# Substitutions in a nanobody against a MoaF-related protein

The target is a MoaF-related domain-containing protein from Enterobacterales, possibly a single domain of it: MHSNIYPFVYKAYVFDYDGFVARVTFISETEINFEVLFGPAKGSVGNATYSTQQVSETQYLITWQEEDGGTVVHLDDFVKGQSYSHYTNARHEFFVMNGSICEVIA

The starting binder is a nanobody (VHH): QVQLQESGGGLVQPGGSLRLSCTASESISSLKVMGWYRQISGKERELVARIYIAVDEPDYSDSVKGRFTITRDNTKNTVYLQMNSLKRGDTAVYYCNAQVFRDGGLVSIWGQGTQVTVSS

The two are predicted to dock like this:
């Protein structure tokens, strides 16, 4: 039986939510690195264990929890370049965002 | 609709330099990505360089790293590609590309292309 690798694994992407921009690198099937490039917490970096559920041909529910207890839920379409992000930070502030996904070349 | 106009192509000797320009008909601050692709004769169009507009961060293909530099000037709605140390293999039609987020997705907009020929 062959292992299936999701198309975003081993790649990096810029997620741009108009005022909050982050680069997410899918280091493996379970590990990400993120870096906030613009917006609140610019310059923040971290690693997390993520989980994935494919919910359609092109859409993925991708979730992780940060060390401080913040929770991140994405609905991502890497073909259309569209992302929805629901984020609750450690202070229980809740953000509902949508925006674009662009693959990093190198 | 956003329109893109390229300029700066031409004939240059190996080792020479050219600077390409791409001017958008609207403010580039409303775009997500701007950059350059090229089509070498007989091959598919390939990415050369692009810049993520919101964060002013460039990204380059391996074949041009260290030789090409992408920059932007928001006041002129223009993105530049400085092409140094040109090689015969850089001969191609260079297309400006922009991506705008519209109707829940990224949509590409293309210029008409400018020829770069590296020949002695």
């Amino acid at each position: 039986m062959h292992s299936n690798i999701y198309p975003f694994v081993y790649k990096a992407y810029v997620f741009d939510y108009d005022g909050f921009v982050a680069r997410v690198t899918f280091i493996s099937e379970t590990e990400i690195n993120f870096e906030v490039l613009f917006g609140p917490a610019k310059g923040s970096v971290g690693n997390a264990t993520y989980s994935t559920q494919q919910v359609s041909e092109t859409q993925y529910l991708i979730t992780w929890q940060e060390e401080d207890g913040g929770t991140v839920v994405h609905l991502d379409d890497f073909v259309k370049g569209q992302s929805y992000s629901h984020y609750t930070n450690a202070r229980h502030e809740f953000f509902v965002m949508n925006g674009s996904i662009c693959e990093v070349i190198a | 609709q956003v329109q893109l106009q390229e300029s700066g192509g031409g004939l240059v000797q190996p080792g020479g330099s050219l600077r390409l320009s791409c001017t958008a008909s609207e403010s580039i601050s409303s775009l997500k990505v701007m950059g350059w692709y090229r089509q070498i004769s007989g091959k598919e169009r390939e990415l050369v360089a692009r810049i993520y507009i919101a964060v002013d961060e460039p990204d380059y293909s391996d074949s041009v790293k260290g030789r090409f530099t992408i920059t932007r000037d928001n006041t002129k709605n223009t993105v530049y590609l400085q092409m140094n140390s040109l090689k015969r293999g850089d001969t191609a039609v260079y297309y400006c590309n922009a991506q705008v987020f519209r109707d829940g997705g990224l949509v590409s907009i293309w210029g008409q292309g400018t020829q770069v020929t590296v020949s002695s």

The site spans target strands carrying V14, D16, V21, R23, L37, Q82 and G99 to E103, with loop residues such as D18, K80 and I105. The binder's CDR1 lies by the acidic D16 and D18, its CDR2 stretches from V21 and R23 to the target's C-terminal tail, and its CDR3 covers the region around K80 and S100. Numbering is sequential along each chain and follows no antibody scheme.

All structures and effects on binding here are a prediction model's presumably reasonable guesses, and none is measured. Each design is made from, and compared with, the best one so far, called the template.

## CDR3 beside target K80, Q82 and G99

The likely effect of G104→D is that binding gets neither stronger nor weaker. The binder's G104 hydrogen-bonds through its backbone to target Q82, whereas the aspartate forms a salt bridge with target K80. One polar contact replaces another, apparently an even trade, and the starting design remains the template.

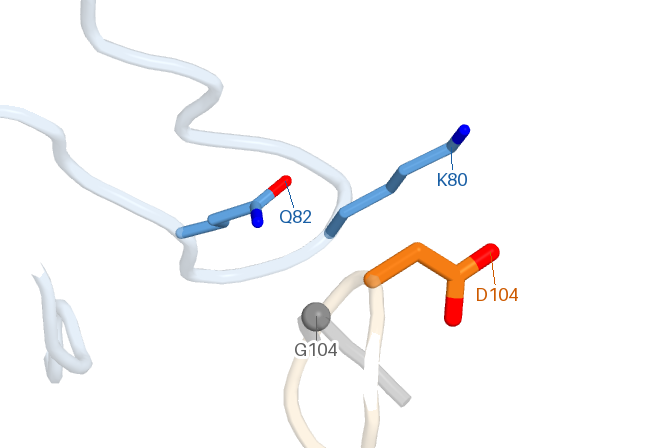
G104→D beside target K80 and Q82, with the old side chain gray, the new one orange and target residues blue. Each close-up shows one of several predicted models, with close polar atoms joined by dashes; some don't hold up in repeat predictions, and the text doesn't count them.

The predicted outcome of L106→F is a large loss of binding. The binder's L106 makes a backbone-to-backbone hydrogen bond with target K80 and rests against target S100. With phenylalanine, the model finds no reliable way to place the binder. A rigid ring may be too bulky where the two backbones come this close.

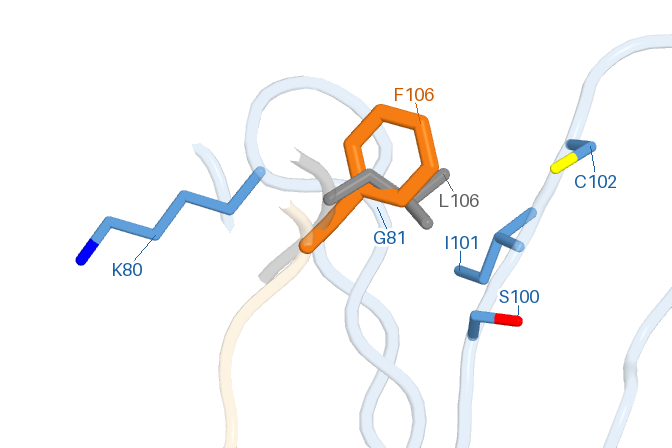
L106→F with target K80, G81 and S100 to C102.

For F101→L, the computed verdict on binding is an improvement. The binder's F101 lies across target Q82, G99 and S100, while leucine keeps only G99. Elsewhere, however, binder K32 gains contact with target S100, and binder L106 with target G81. The smaller side chain may let its neighbours settle closer. This design becomes the template.

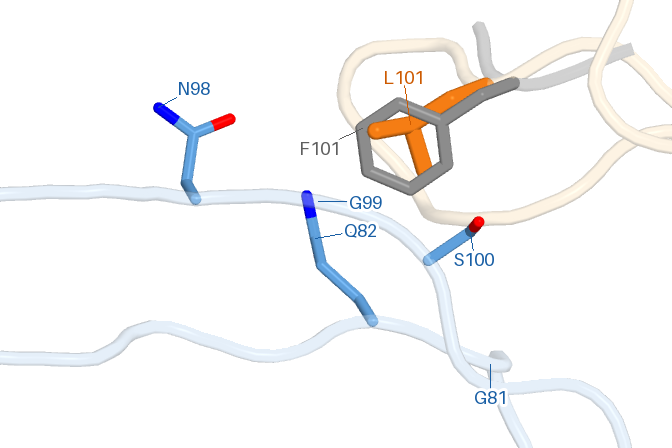
F101→L with target G81, Q82 and N98 to S100.

The likely effect of L101→R is that binding gets much weaker. Leucine sits against target G99, and with arginine no dependable pose emerges. A long, charged side chain seems a poor replacement in this particular template, though there are no new contacts to show why. Leucine stays.

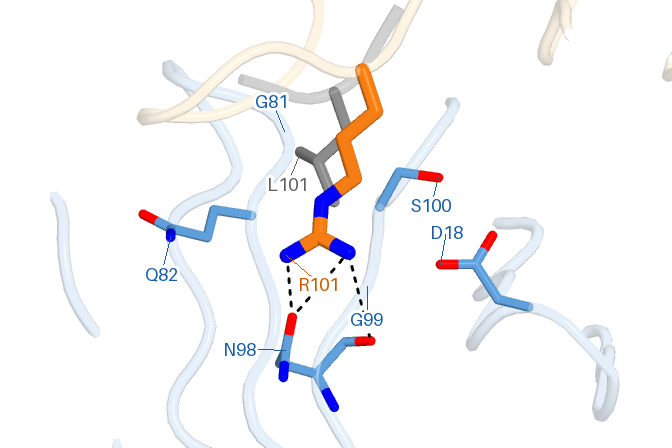
L101→R with target D18, Q82, G99 and S100.

The expected outcome of D103→A is no real change in binding. The binder's D103 only grazes target Q82, and alanine hydrogen-bonds to that residue through its backbone. Such a bond needs no particular side chain, which suggests the carboxylate contributes little. The template is unchanged.

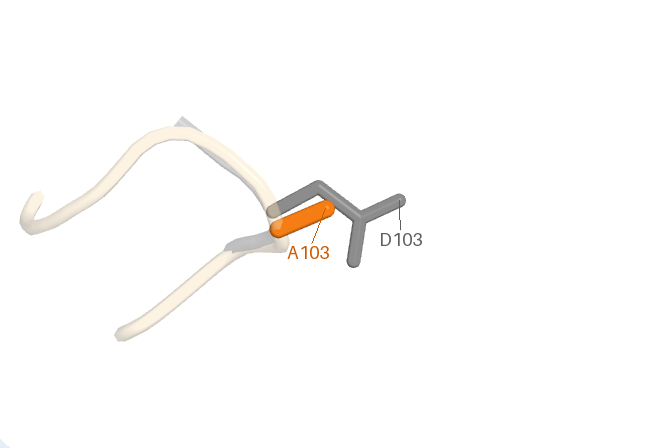
D103→A, with no target residue near enough to draw.

## The target's C-terminal stretch and the flank of CDR3

The predicted verdict on R50→T is that binding worsens sharply. The binder's R50, in CDR2, hydrogen-bonds to the backbone of target E103, and the threonine design cannot be placed with confidence. Arginine reaches far and is a good donor to backbone carbonyls, so threonine is probably too short to take over.

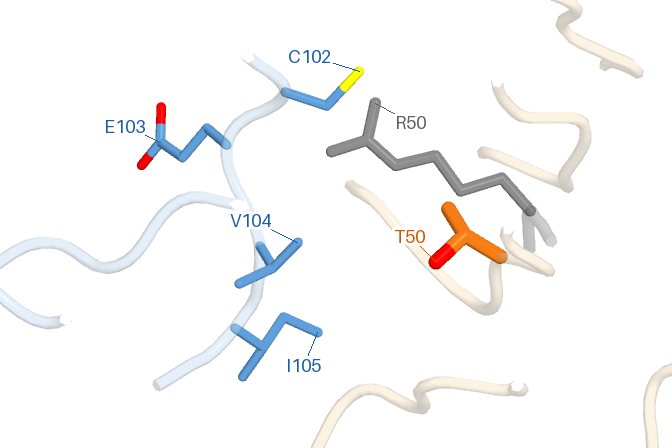
R50→T with target C102 to I105.

The likely effect of L106→Y is that binding gets far weaker. In this template, binder L106 touches target G81 and S100 as well as bonding to the K80 backbone. Tyrosine, like phenylalanine, leaves no trustworthy pose. Since the result is the same with or without a hydroxyl, the ring's size and shape are the probable cause.

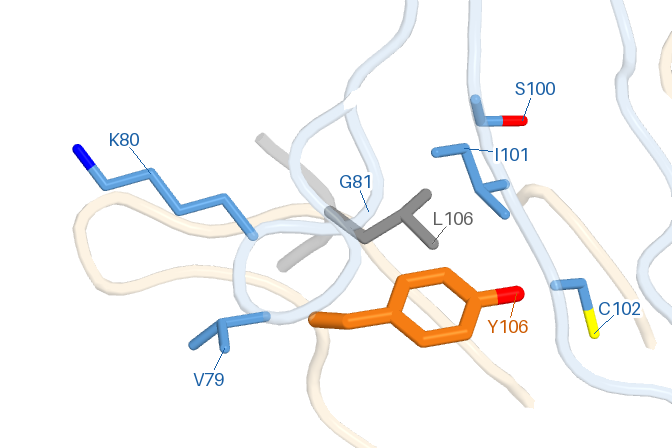
L106→Y with target V79 to G81 and S100 to C102.

The computed outcome of D59→R together with L106→F is a large loss of binding. The binder's D59 lies against target I105 and hydrogen-bonds to its backbone, while binder L106 holds target K80, G81 and S100. The double substitution gives no convincing pose. L106→F alone has already had this effect, so we learn little about arginine at 59.

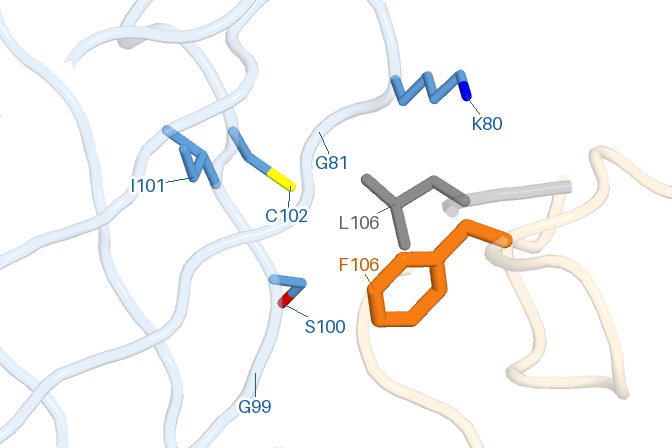
L106→F, laid onto the earlier design's pose, with target K80, G81 and G99 to C102.

For G104→I, the modelled verdict is worse binding. Both glycine and isoleucine only brush target K80 and Q82, so the contacts do not explain the decline. A hydrophobic, β-branched residue might restrict the loop or sit exposed to water in a way that glycine and aspartate do not. The template keeps G104.

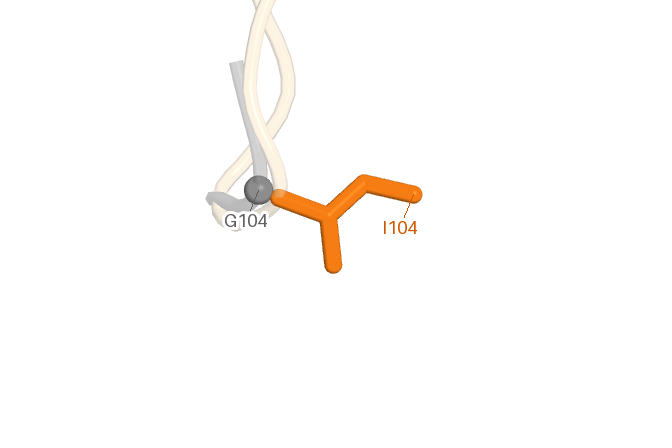
G104→I, with no target residue within drawing range.

## CDR2 over target V14, V21 and L37

The likely effect of Y52→F is that binding gets stronger. The binder's Y52 rests on target V14 and C102 and hydrogen-bonds to the backbone of target E103. Phenylalanine gives up that bond, keeps the packing and adds target V104. Binder D59 also gains a hydrogen bond to the backbone of target A106. This largely nonpolar patch seems to suit a plain ring, and the design becomes the template.

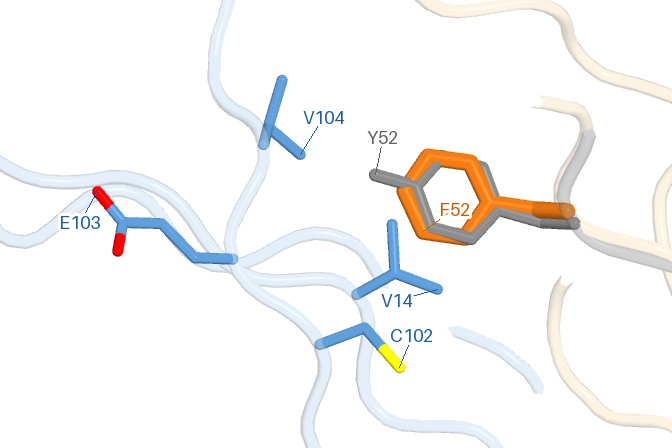
Y52→F with target V14 and C102 to V104.

The predicted outcome of E57→L together with G104→D is a gain in binding. The binder's E57 loses its salt bridge with target R23, and leucine makes only glancing contact with target V14, R23 and L37. Binder D104, like the glycine before it, hardly meets target K80 and Q82. These contacts do not account for the gain. G104→D made little difference in an earlier template, which hints at the leucine, but E57→L is never tested alone. Both substitutions are carried forward.

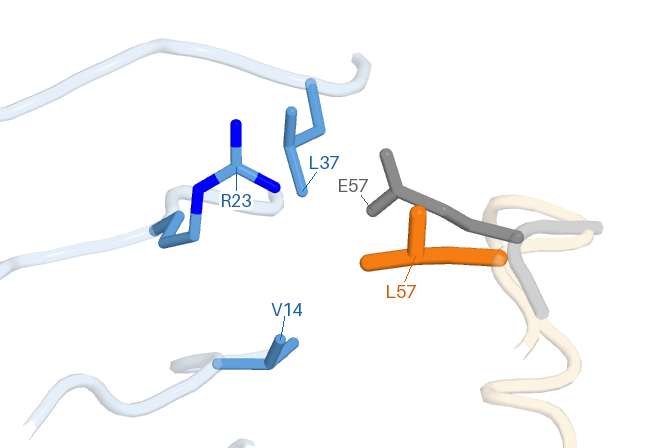
E57→L with target V14, R23 and L37.

The computed verdict on F52→L with V55→N is much worse binding. In the template, binder F52 covers target V14, C102 and V104, and binder V55 nestles against target V21 and L37. After the substitutions, the binder has no credible placement. One shrinks a hydrophobic contact and the other puts a polar amide against aliphatic side chains, so either could contribute.

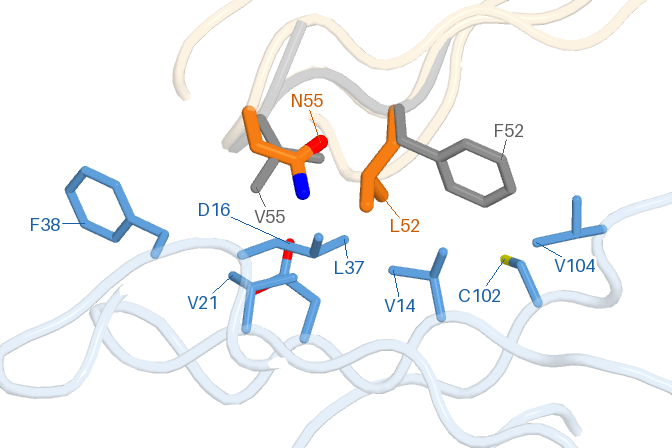
F52→L and V55→N, laid onto the earlier design's pose, with target V14, V21, L37, C102 and V104.

The likely effect of F52→L alone is that binding gets weaker. Leucine still touches target V14 and C102 but no longer reaches target V104. Binder V33 also loses target C102, and binder L101 loses target S100. The ring appears to fill this patch better and to help seat the other loops. The loss is milder than in the preceding design, suggesting that V55→N adds a cost of its own. F52 and V55 stay.

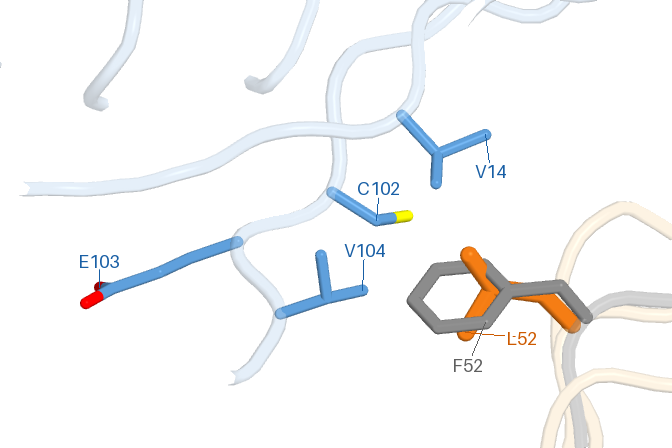
F52→L with target V14 and C102 to V104.

## The CDR3 tip and CDR1

The expected outcome of D103→R is no real change in binding. In this template, binder D103 hydrogen-bonds to target Q82 through its backbone, and arginine does the same. Neither removing the charge nor reversing it matters much, as we would expect if only the main chain engages the target. Aspartate is retained.

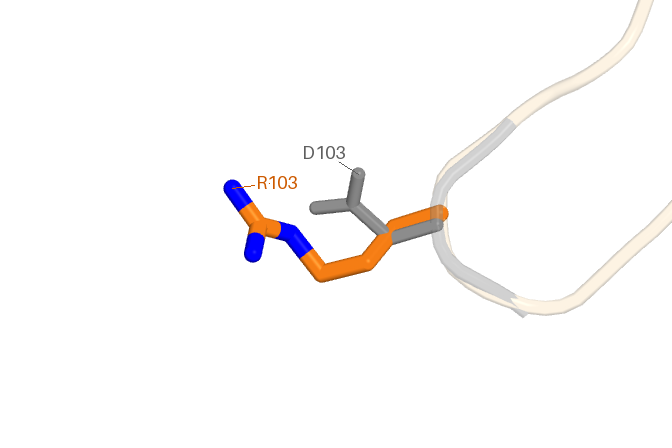
D103→R, with no target residue close enough to show.

For K32→M, the predicted verdict is far worse binding. The binder's K32 forms salt bridges with target D16 and D18 and lies along target D16 and S100. Methionine spreads more widely, touching target V14, D16, S100, I101 and C102, but it has no charge. The extra packing apparently cannot make up for leaving the aspartates without their partner. A longer list of contacts need not mean a better interface.

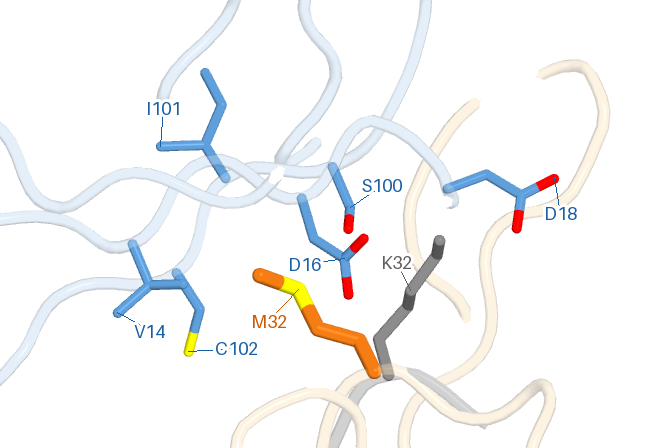
K32→M with target V14, D16, D18 and S100 to C102.

The likely effect of S29→N is that binding stays about as strong as before. Neither serine nor asparagine at this CDR1 position makes a lasting contact with the target. Exchanging small polar residues away from the interface gives little reason for change, and the template stands.

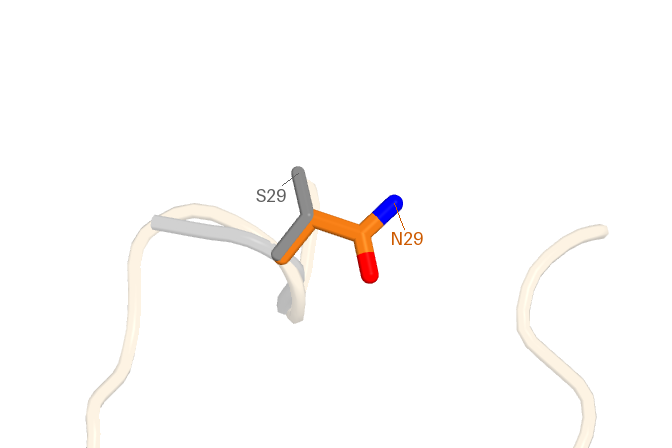
S29→N, with no target residue nearby to draw.

## Across the interface, from target D18 to I105

The computed outcome of D59→S together with L101→R is no real change in binding. The binder's D59 touches target V104 and I105 and hydrogen-bonds to the backbones of target I105 and A106, while serine keeps only the packing on I105. Binder R101 gives up leucine's contact with target S100 but retains G99, forms a salt bridge with target D18, and both touches and hydrogen-bonds to target N98. Binder K32 loses target S100, and binder L106 loses target G81.

Gains and losses may cancel, though the two substitutions cannot be separated here. L101→R alone is predicted to be very costly in an earlier template, so its effect seems to depend on the surrounding sequence. Neither substitution is kept.

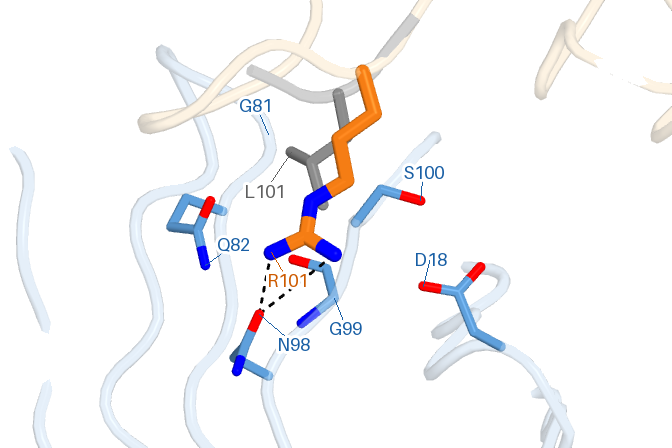
L101→R with target D18, N98, G99 and S100.

The modelled verdict on K32→R with F52→L is that binding worsens greatly. Binder R32 preserves the salt bridges with target D16 and D18 and adds hydrogen bonds to the D16 backbone and to target S100. Binder L52 again misses target V104. Elsewhere, binder V33, L47 and D59 lose their packing on target C102, I105 and V104, respectively. The loss exceeds that of F52→L alone, so arginine seems to add a penalty in this combination, perhaps because its bulkier head shifts the binder away from the target's tail.

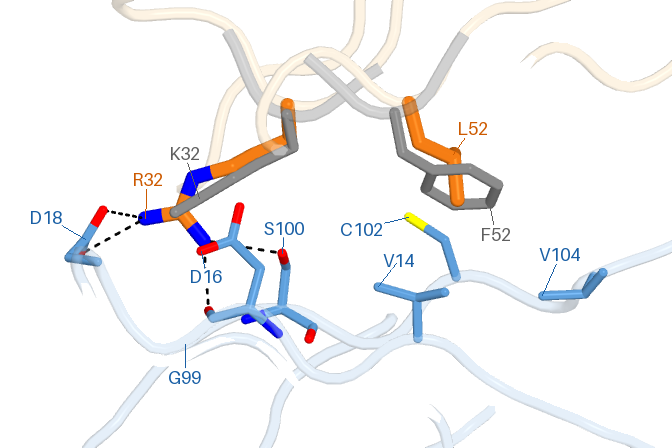
K32→R and F52→L with target V14, D16, D18, S100, C102 and V104.

## What this target wants from a binder

The best design carries Y52→F, E57→L, F101→L and G104→D. It has a confidently modelled interface and is predicted to bind far better than the starting nanobody: QVQLQESGGGLVQPGGSLRLSCTASESISSLKVMGWYRQISGKERELVARIFIAVDLPDYSDSVKGRFTITRDNTKNTVYLQMNSLKRGDTAVYYCNAQVLRDDGLVSIWGQGTQVTVSS

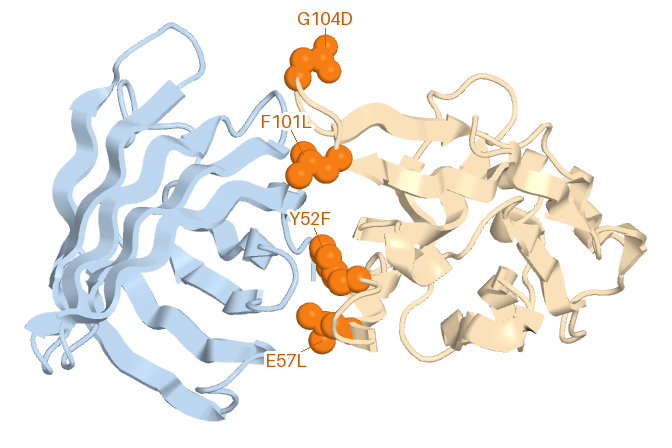
The whole final complex, with the target pale blue, the binder pale orange and side chains that differ from the start as orange spheres.

The predictions favor a positive charge facing target D16 and D18, best supplied by lysine at binder position 32. They favor phenylalanine at 52, over target V14, C102 and V104, and a nonpolar valine at 55, against target V21 and L37. Along the target's tail, binder R50 provides the reach to bond with the E103 backbone. Binder D59 bonds to the backbones of I105 and A106, although its importance is not isolated, and binder V33 and L47 add packing on target C102 and I105.

In CDR3, the predictions favor leucine at 101, against target G99 and S100, and at 106, where the two backbones meet at target K80. Binder positions 29 and 103 tolerate the substitutions tried, 104 accepts glycine or aspartate, and the salt bridge from 57 to target R23 appears dispensable.

The changes the predictions discourage are aromatic rings at binder position 106, a short side chain at 50, loss of the charge at 32, leucine at 52 and isoleucine at 104. Asparagine at 55 and arginine at 32 look unfavorable but appear only alongside F52→L, and arginine at 101 is a risk that depends on the rest of the binder.